# Shaping a minibinder against aspartate aminotransferase

Our target is an aspartate aminotransferase from Actinomycetes, an enzyme that moves amino groups between amino acids and keto acids. The site is a broad surface of helices, loops and short stretches of strand, mixing hydrophobic and charged side chains.

Here is the target: MRSAKQYLTYVSSGPFQYAVAEALSLPDTYFAAFREDMLAKRDLLAAGLEEAGFQVFRPAGTYFITTDIRPLGAALSKEGDGFAFCRALPERAGVVAIPNAVFYDHREAGAPFVRFAFCKRLDVLTEAVARLKRLAP

And here is our starting binder, 72 residues forming two helices: GSKKALLMNLLKKLIEKFEEVMEFFDEYLENFYENGSEKDFDELKEFLQFEEAFIDKFHKAAEAIMKEIKNS

The two are predicted to dock like this:
């Protein structure tokens, strides 16, 4: 079993850091076509989450969609337990999500909220949506 | 020209590496959910903050390369 330190060490490997450092030396600007592709992915995932029965809220950040899992009831875990939901999700559906409770001082206040990253390949997002729809009661 | 071709190749390599890193992030989360507990939430929070910062830096780098391609 790998720890966060093992994954962070791997991500910090030299060739990857060199590529990022070279790219970041360029002026910081926005390219509209790249942003439009990311927004299309956001919209695809948001619509798929709604169709699967999640209540979808505004993104938690620029790269995530926040949801309330309570409309799904006890499908994968005790109702409203976002950490248990995220724990079960990879094995039951092959999808990875993030429990918002980690960002709350009082974990219970964030328990029903789960966020999904949309900055992934389109084929990954499309398959994730299909799998999430199969979880709906 | 050759500058545009080099920038397009750099962008392709950056995107491919980003997708690989996102898969490793998902592997970390899967392992955390299998083996971790709520007492490990501070470690998970630090990881998620790192992940968000990494995604932001990738986004900025890709935008800069694409603008340079457009202007070349």
């Amino acid at each position: 079993m790998r720890s966060a330190k093992q994954y962070l060490t791997y991500v910090s490997s030299g060739p990857f850091q060199y590529a990022v450092a070279e790219a970041l030396s360029l002026p910081d600007t926005y390219f509209a076509a790249f942003r439009e592709d990311m927004l299309a992915k956001r919209d695809l995932l948001a619509a798929g989450l709604e169709e699967a029965g999640f209540q979808v809220f505004r993104p938690a950040g620029t790269y995530f969609i926040t949801t309330d899992i309570r409309p799904l009831g006890a499908a994968l875990s005790k109702e409203g337990d976002g950490f248990a939901f995220c724990r079960a999700l990879p094995e039951r559906a092959g999808v990875v999500a993030i429990p918002n409770a980690v960002f709350y001082d009082h974990r219970e206040a964030g328990a029903p909220f789960v966020r999904f990253a949309f900055c992934k390949r389109l084929d990954v997002l499309t398959e994730a949506v299909a799998r999430l729809k199969r979880l709906a009661p | 020209g050759s500058k545009k071709a080099l920038l397009m190749n750099l962008l392709k390599k950056l995107i491919e590496k980003f997708e690989e890193v996102m898969e490793f992030f998902d592997e970390y989360l899967e392992n955390f959910y299998e083996n971790g507990s709520e007492k490990d939430f501070d470690e998970l929070k630090e990881f998620l903050q790192f992940e968000e910062a990494f995604i932001d830096k990738f986004h900025k780098a890709a935008e800069a390369i694409m603008k340079e391609i457009k202007n070349s």

Every structure and every change in binding that follows is computed, with nothing measured. At each step we compare a variant with the parent sequence, meaning the best design so far.

## The inner faces of the helices

We begin with p.Ile55Ser, in the binder's second helix, where isoleucine packs against target Tyr63 and Cys119. The bottom line is poorer predicted binding. The variant cannot be placed reliably, but serine is probably too small and polar to fill this spot.

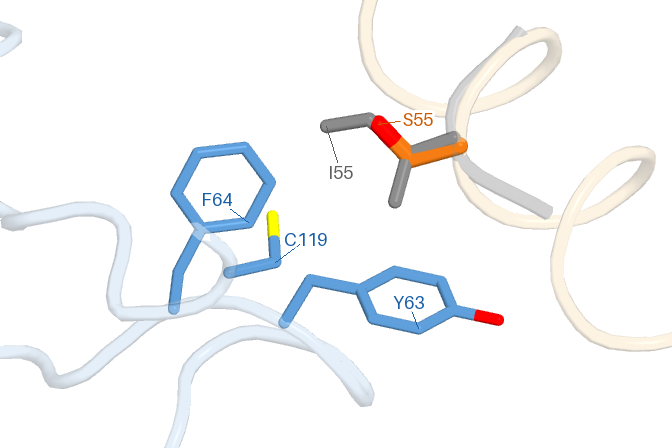
The site of p.Ile55Ser, overlaid on the parent's pose, with the old side chain gray, the new one orange, and target Tyr63, Phe64 and Cys119 blue. Dashes in these pictures mark polar contacts in a single prediction; the description keeps to bonds found in a majority of the models.

Next come p.Phe32Met and p.Phe47Met. The first helix's Phe32 rests on target Phe83, while Phe47, in the second, has no lasting target contact. This variant performs worse than the parent in the prediction. Its position is uncertain; losing either ring could weaken the interface or the binder's own packing.

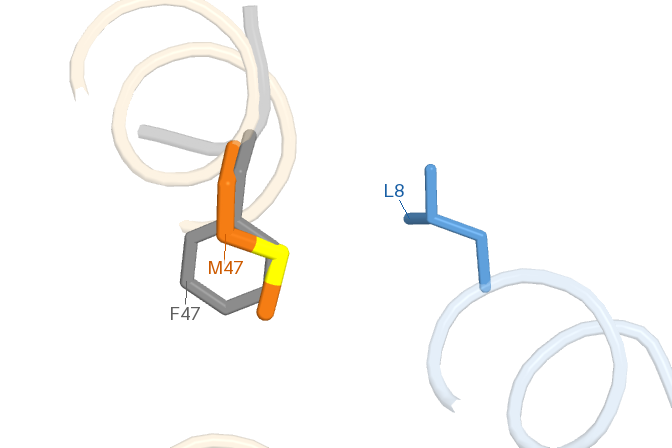
The p.Phe47Met substitution, overlaid on the parent's pose near target Leu8.

Now take p.Asp26Ser with p.Lys60Arg. Binder Asp26 touches target Val96 and forms a salt bridge to Lys120; binder Lys60 has no regular partner there. After these substitutions, we expect a loss in affinity. No dependable pose emerges, though serine's inability to supply that charge is a plausible cause.

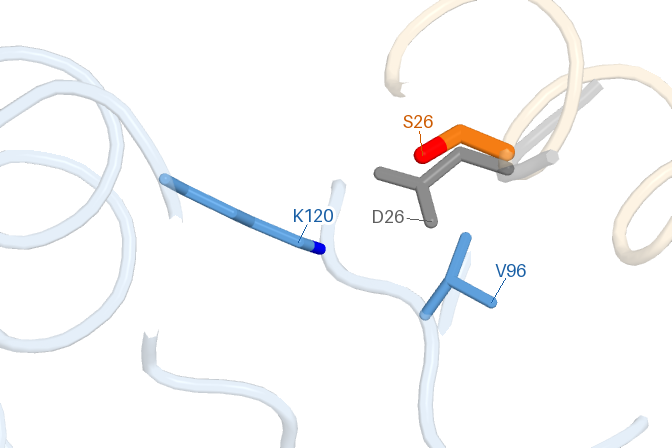
The p.Asp26Ser substitution beside target Val96 and Lys120.

The next step combines p.Phe25Trp and p.Phe50Glu, one in each helix. Both phenylalanines touch target Val11, and Phe50 also reaches Leu8. The upshot is weaker modelled binding. We have no trustworthy geometry, but added bulk or a charge could each upset this greasy patch.

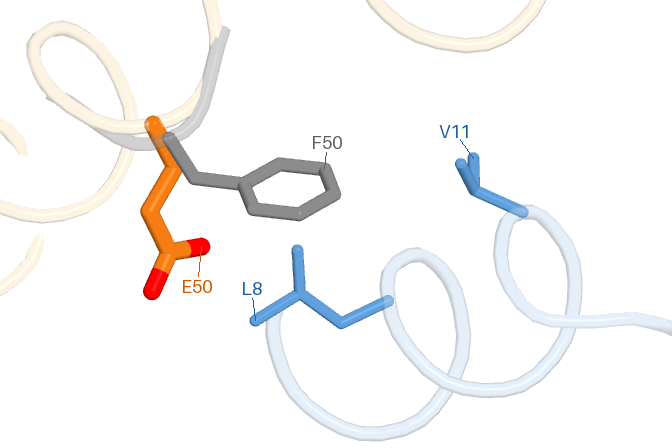
The p.Phe50Glu substitution, overlaid on the parent's pose by target Leu8 and Val11.

Consider p.Glu30Asp and p.Tyr33Val, late in the first helix. Glu30 lies against target Pro90 and Val96. Tyr33 packs on target Phe83, Cys86, Arg87 and Pro99, and hydrogen-bonds to Ala97's backbone and, through its own backbone, to Arg87. Against the target, this variant is predicted to do far worse than the parent. The pose is unresolved. Valine lacks tyrosine's reach and hydroxyl, although the shorter acid may also contribute.

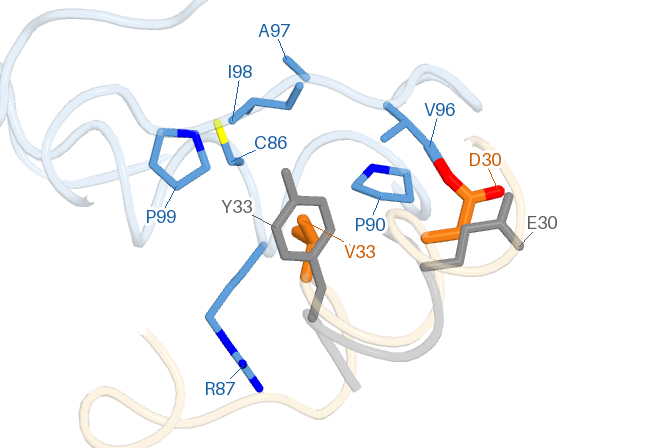
The p.Glu30Asp and p.Tyr33Val substitutions among target Cys86, Arg87, Pro90, Val96, Ala97 and Pro99.

Now we try p.Leu29Trp and p.Ile55Trp. Binder Leu29 touches target Val96, and Ile55, as before, touches Tyr63 and Cys119. With both tryptophans, computed affinity falls sharply. No convincing placement is found, and crowding at either site is possible. Together with the serine result, this suggests that position 55 suits a medium-sized hydrophobic residue.

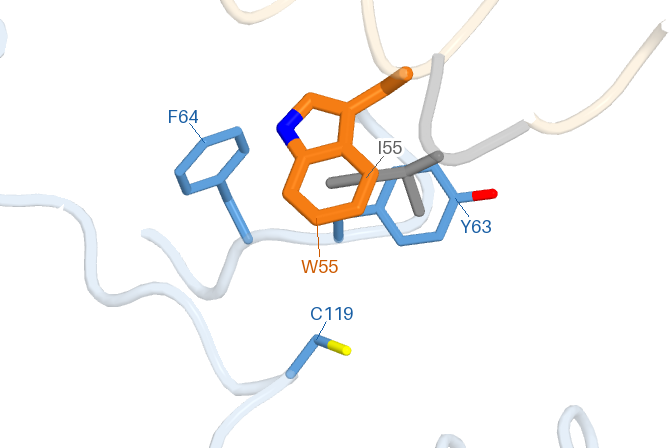
The p.Ile55Trp substitution beside target Tyr63, Phe64 and Cys119.

In the second helix, we pair p.Leu44Trp with p.Asp56Lys. Leu44 meets target Val102, while Asp56 packs against and hydrogen-bonds to target Tyr63. The verdict is much poorer predicted binding. Without a credible pose, we cannot separate the larger ring from the reversed charge.

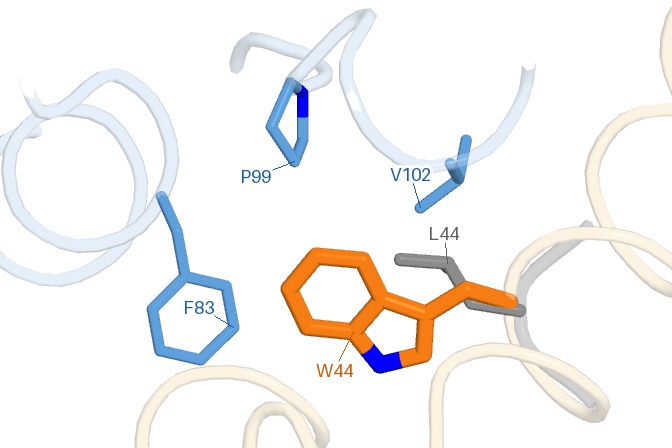
The p.Leu44Trp substitution near target Phe83, Pro99 and Val102.

Then come p.Phe54Gln and p.Asp56Ala, replacing a ring that touches target Phe16 and that same aspartate. This variant is modelled as on par with the parent. Gln54 meets target Val11, Ala56 loses its hold, and binder Leu7 and Met8 pick up contacts elsewhere. The aspartate's hydrogen bond therefore looks dispensable, at least in this combination. Our starting sequence remains the parent.

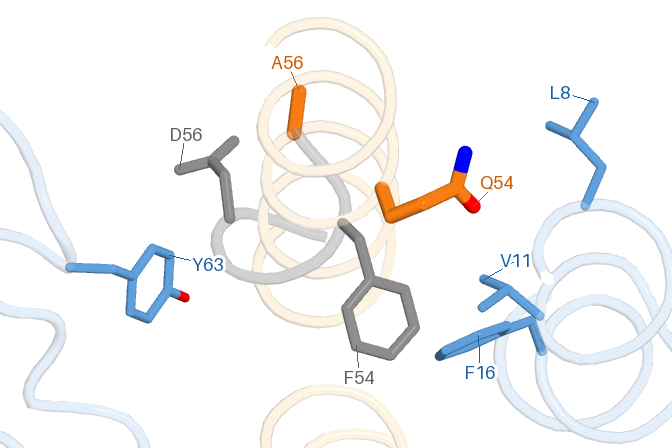
The p.Phe54Gln and p.Asp56Ala substitutions with target Leu8, Val11, Phe16 and Tyr63.

## The far end of the second helix and its neighbors

Our next substitution is p.Met66Glu, where methionine lies on target Phe31 and Phe34. After this change, we expect a gain in affinity. Glutamate keeps both contacts and adds a hydrogen bond to Phe34's backbone. It probably helps by offering a carbon stem for packing and a polar tip for bonding. This becomes the parent sequence.

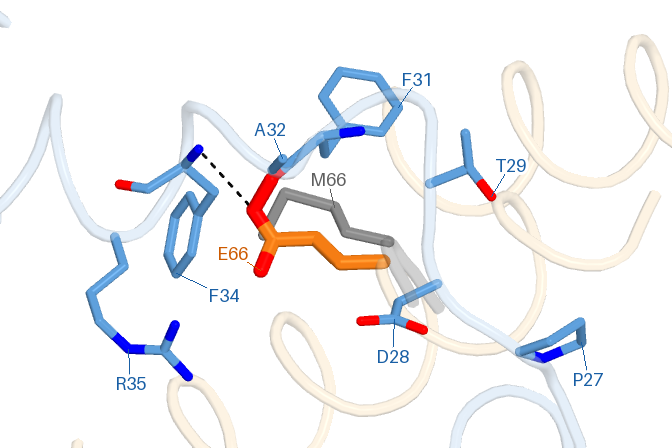
The p.Met66Glu substitution beside target Phe31, Phe34 and Arg35.

We follow with p.Phe50Val and p.Asn71Lys. Binder Phe50 covers target Leu8 and Val11, while Asn71 only grazes target Pro27, Asp28 and Thr29. The bottom line is weaker computed binding. The binder shifts, Val50 reaches only Leu8, and Lys71 finds no stable partner. Both variants at position 50 are consistent with a preference for a large hydrophobic residue, though neither isolates it.

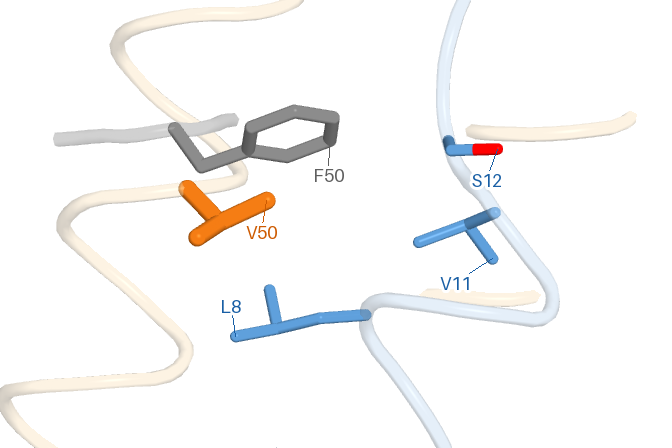
The p.Phe50Val substitution near target Leu8, Val11 and Ser12.

Next are p.Ser37Ala, in the binder's loop, and p.Glu68Ile, near its end. The serine brushes target Phe83; the glutamate rests on target Leu26 and Pro27. This variant performs about as well as the parent in the prediction. Ala37 skims target Arg87 and Ile68 makes no persistent contact, suggesting that these positions are peripheral. We keep neither substitution.

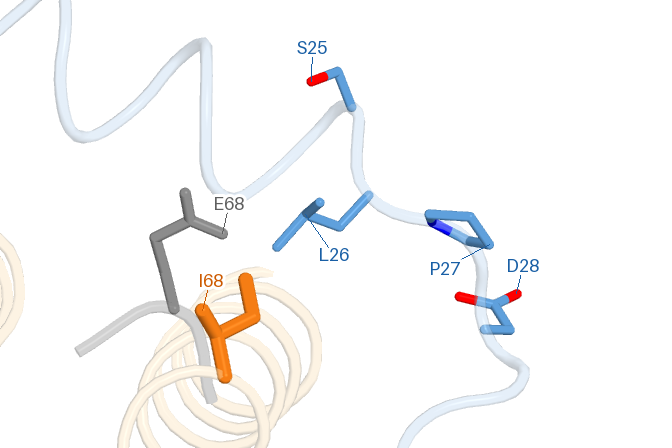
The p.Glu68Ile substitution near target Leu26, Pro27 and Asp28.

## Around the target's Cys119 loop and Arg107

Back in the first helix, we make p.Phe18Met and p.Glu19Tyr. Phe18 touches target Cys119, and Glu19 packs against target Arg121. With this pair, predicted affinity rises. The pose shifts, and Met18 reaches target Phe34 as well as Cys119. Tyr19 lies along target Cys119, Lys120 and Arg121 and hydrogen-bonds to Lys41, while binder Glu16 gains a salt bridge to Arg121. A flexible chain beside a broad ring may fit this loop more closely. Both substitutions go forward.

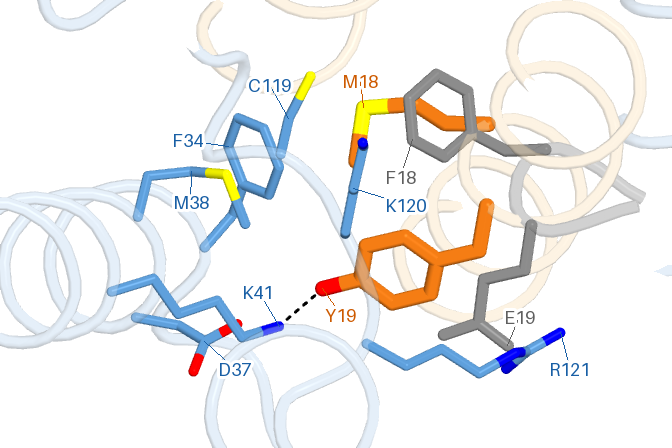
The p.Phe18Met and p.Glu19Tyr substitutions with target Phe34, Lys41, Cys119, Lys120 and Arg121.

Now take p.Phe41Glu and p.Glu63Tyr, toward opposite ends of the second helix. Phe41 packs on target Phe83, Val102 and Arg107, and Glu63 currently forms a salt bridge to target Arg35. The result is improved modelled binding. Glu41 still touches Val102 and Arg107, now pairing with the arginine's charge. The binder's new Tyr63 gives up its salt bridge to pack on target Phe34 and Arg35. Either exchange could explain the gain, and both enter the parent sequence.

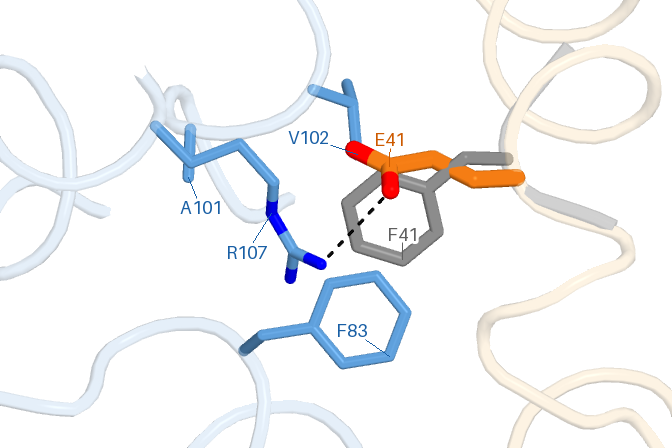
The p.Phe41Glu substitution beside target Phe83, Val102 and Arg107.

## The connecting loop and the helices beside it

Here we combine p.Gly36Trp and p.Glu66Phe. The loop glycine's backbone hydrogen-bonds to target Arg87, while binder Glu66 packs on target Phe34 and bonds to its backbone. This variant is predicted to perform far worse than the parent. The binder moves, with Trp36 on target Phe83 and Arg87, and Phe66 on Asp28 and Phe31. The new packing apparently cannot make up for the lost hydrogen bonds, and replacing glycine may also strain the loop.

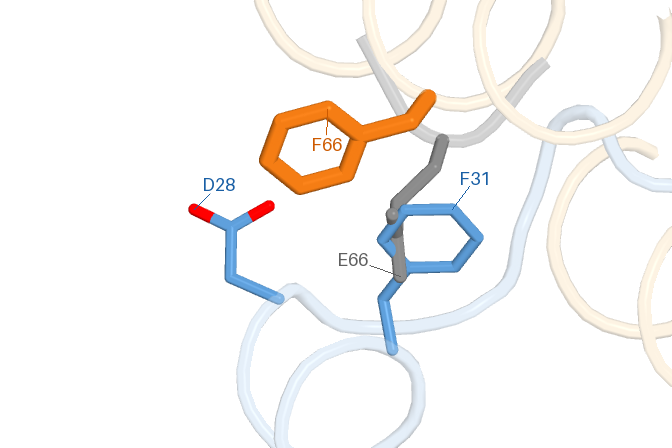
The p.Glu66Phe substitution near target Asp28 and Phe31, with the parent overlaid on the new pose.

We turn to p.Tyr19Asp and p.Lys45Pro. Binder Tyr19 spans target Cys119 to Arg121 and bonds to Lys41; binder Lys45 leans on target Phe103. After these substitutions, we expect lower affinity. In a shifted pose, Asp19 touches only Arg121, and Pro45 meets target Val102. Aspartate likely covers too little of the target's loop, and proline may distort the second helix.

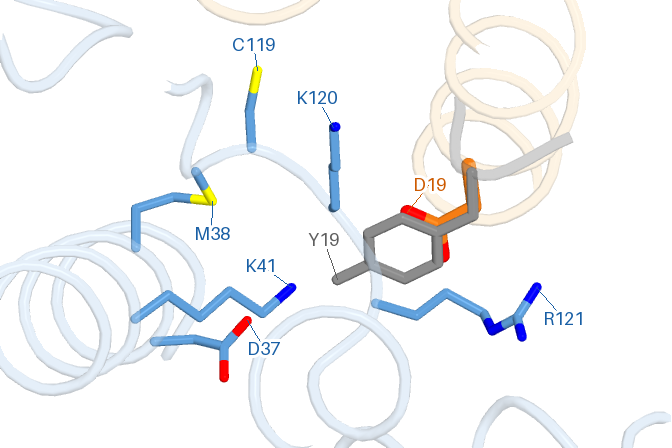
The p.Tyr19Asp substitution beside target Lys41, Cys119, Lys120 and Arg121.

Then we have p.Glu23Pro, at a first-helix glutamate that forms a salt bridge to target Arg121. The bottom line is poorer predicted binding. Proline makes no sustained contact, and binder Met22 loses touch with target Cys119. The missing charge and a disturbed helix are both reasonable explanations.

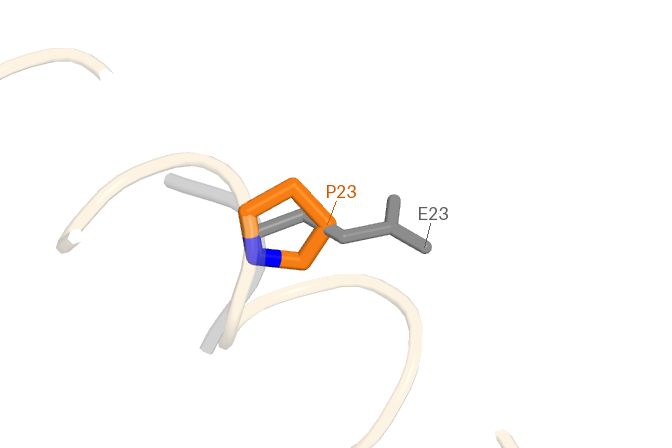
The p.Glu23Pro substitution, with the parent overlaid on the new pose and no target residue near enough to draw.

## The whole interface

The best design carries p.Phe18Met, p.Glu19Tyr, p.Phe41Glu, p.Glu63Tyr and p.Met66Glu. It is predicted to bind far better than the starting design, with a confidently modelled interface.

Its sequence is: GSKKALLMNLLKKLIEKMYEVMEFFDEYLENFYENGSEKDEDELKEFLQFEEAFIDKFHKAAYAIEKEIKNS

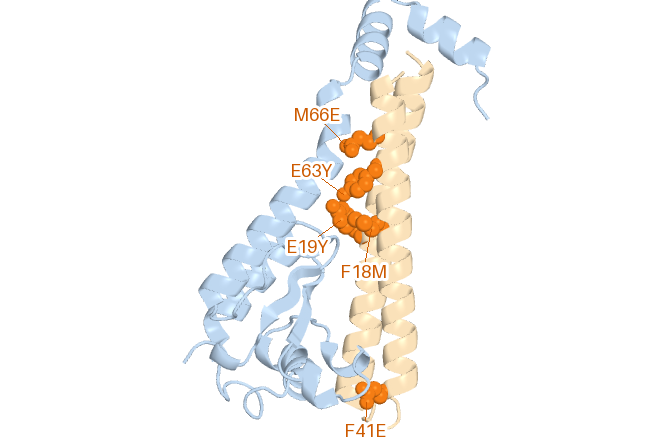
The final complex, with the target pale blue, the binder pale orange and the substituted side chains as orange spheres.

So what does this target want? The predictions favor a medium hydrophobic residue at binder position 55, against target Tyr63 and Cys119, and tyrosine at 33, reaching toward target Ala97 and Pro99. They favor glutamate at 66, where it can both pack on and bond to target Phe34. Methionine at 18 with tyrosine at 19 suits the target's Cys119 loop, and glutamate at 41 with tyrosine at 63 suits target Arg107 and Arg35, though we know these only as pairs.

The predictions also favor keeping acids at binder positions 23 and 26, opposite target Arg121 and Lys120, along with glycine at 36 and phenylalanine at 50. They argue against prolines within the helices, shrinking the main packing residues, and putting tryptophan where a smaller side chain already fits.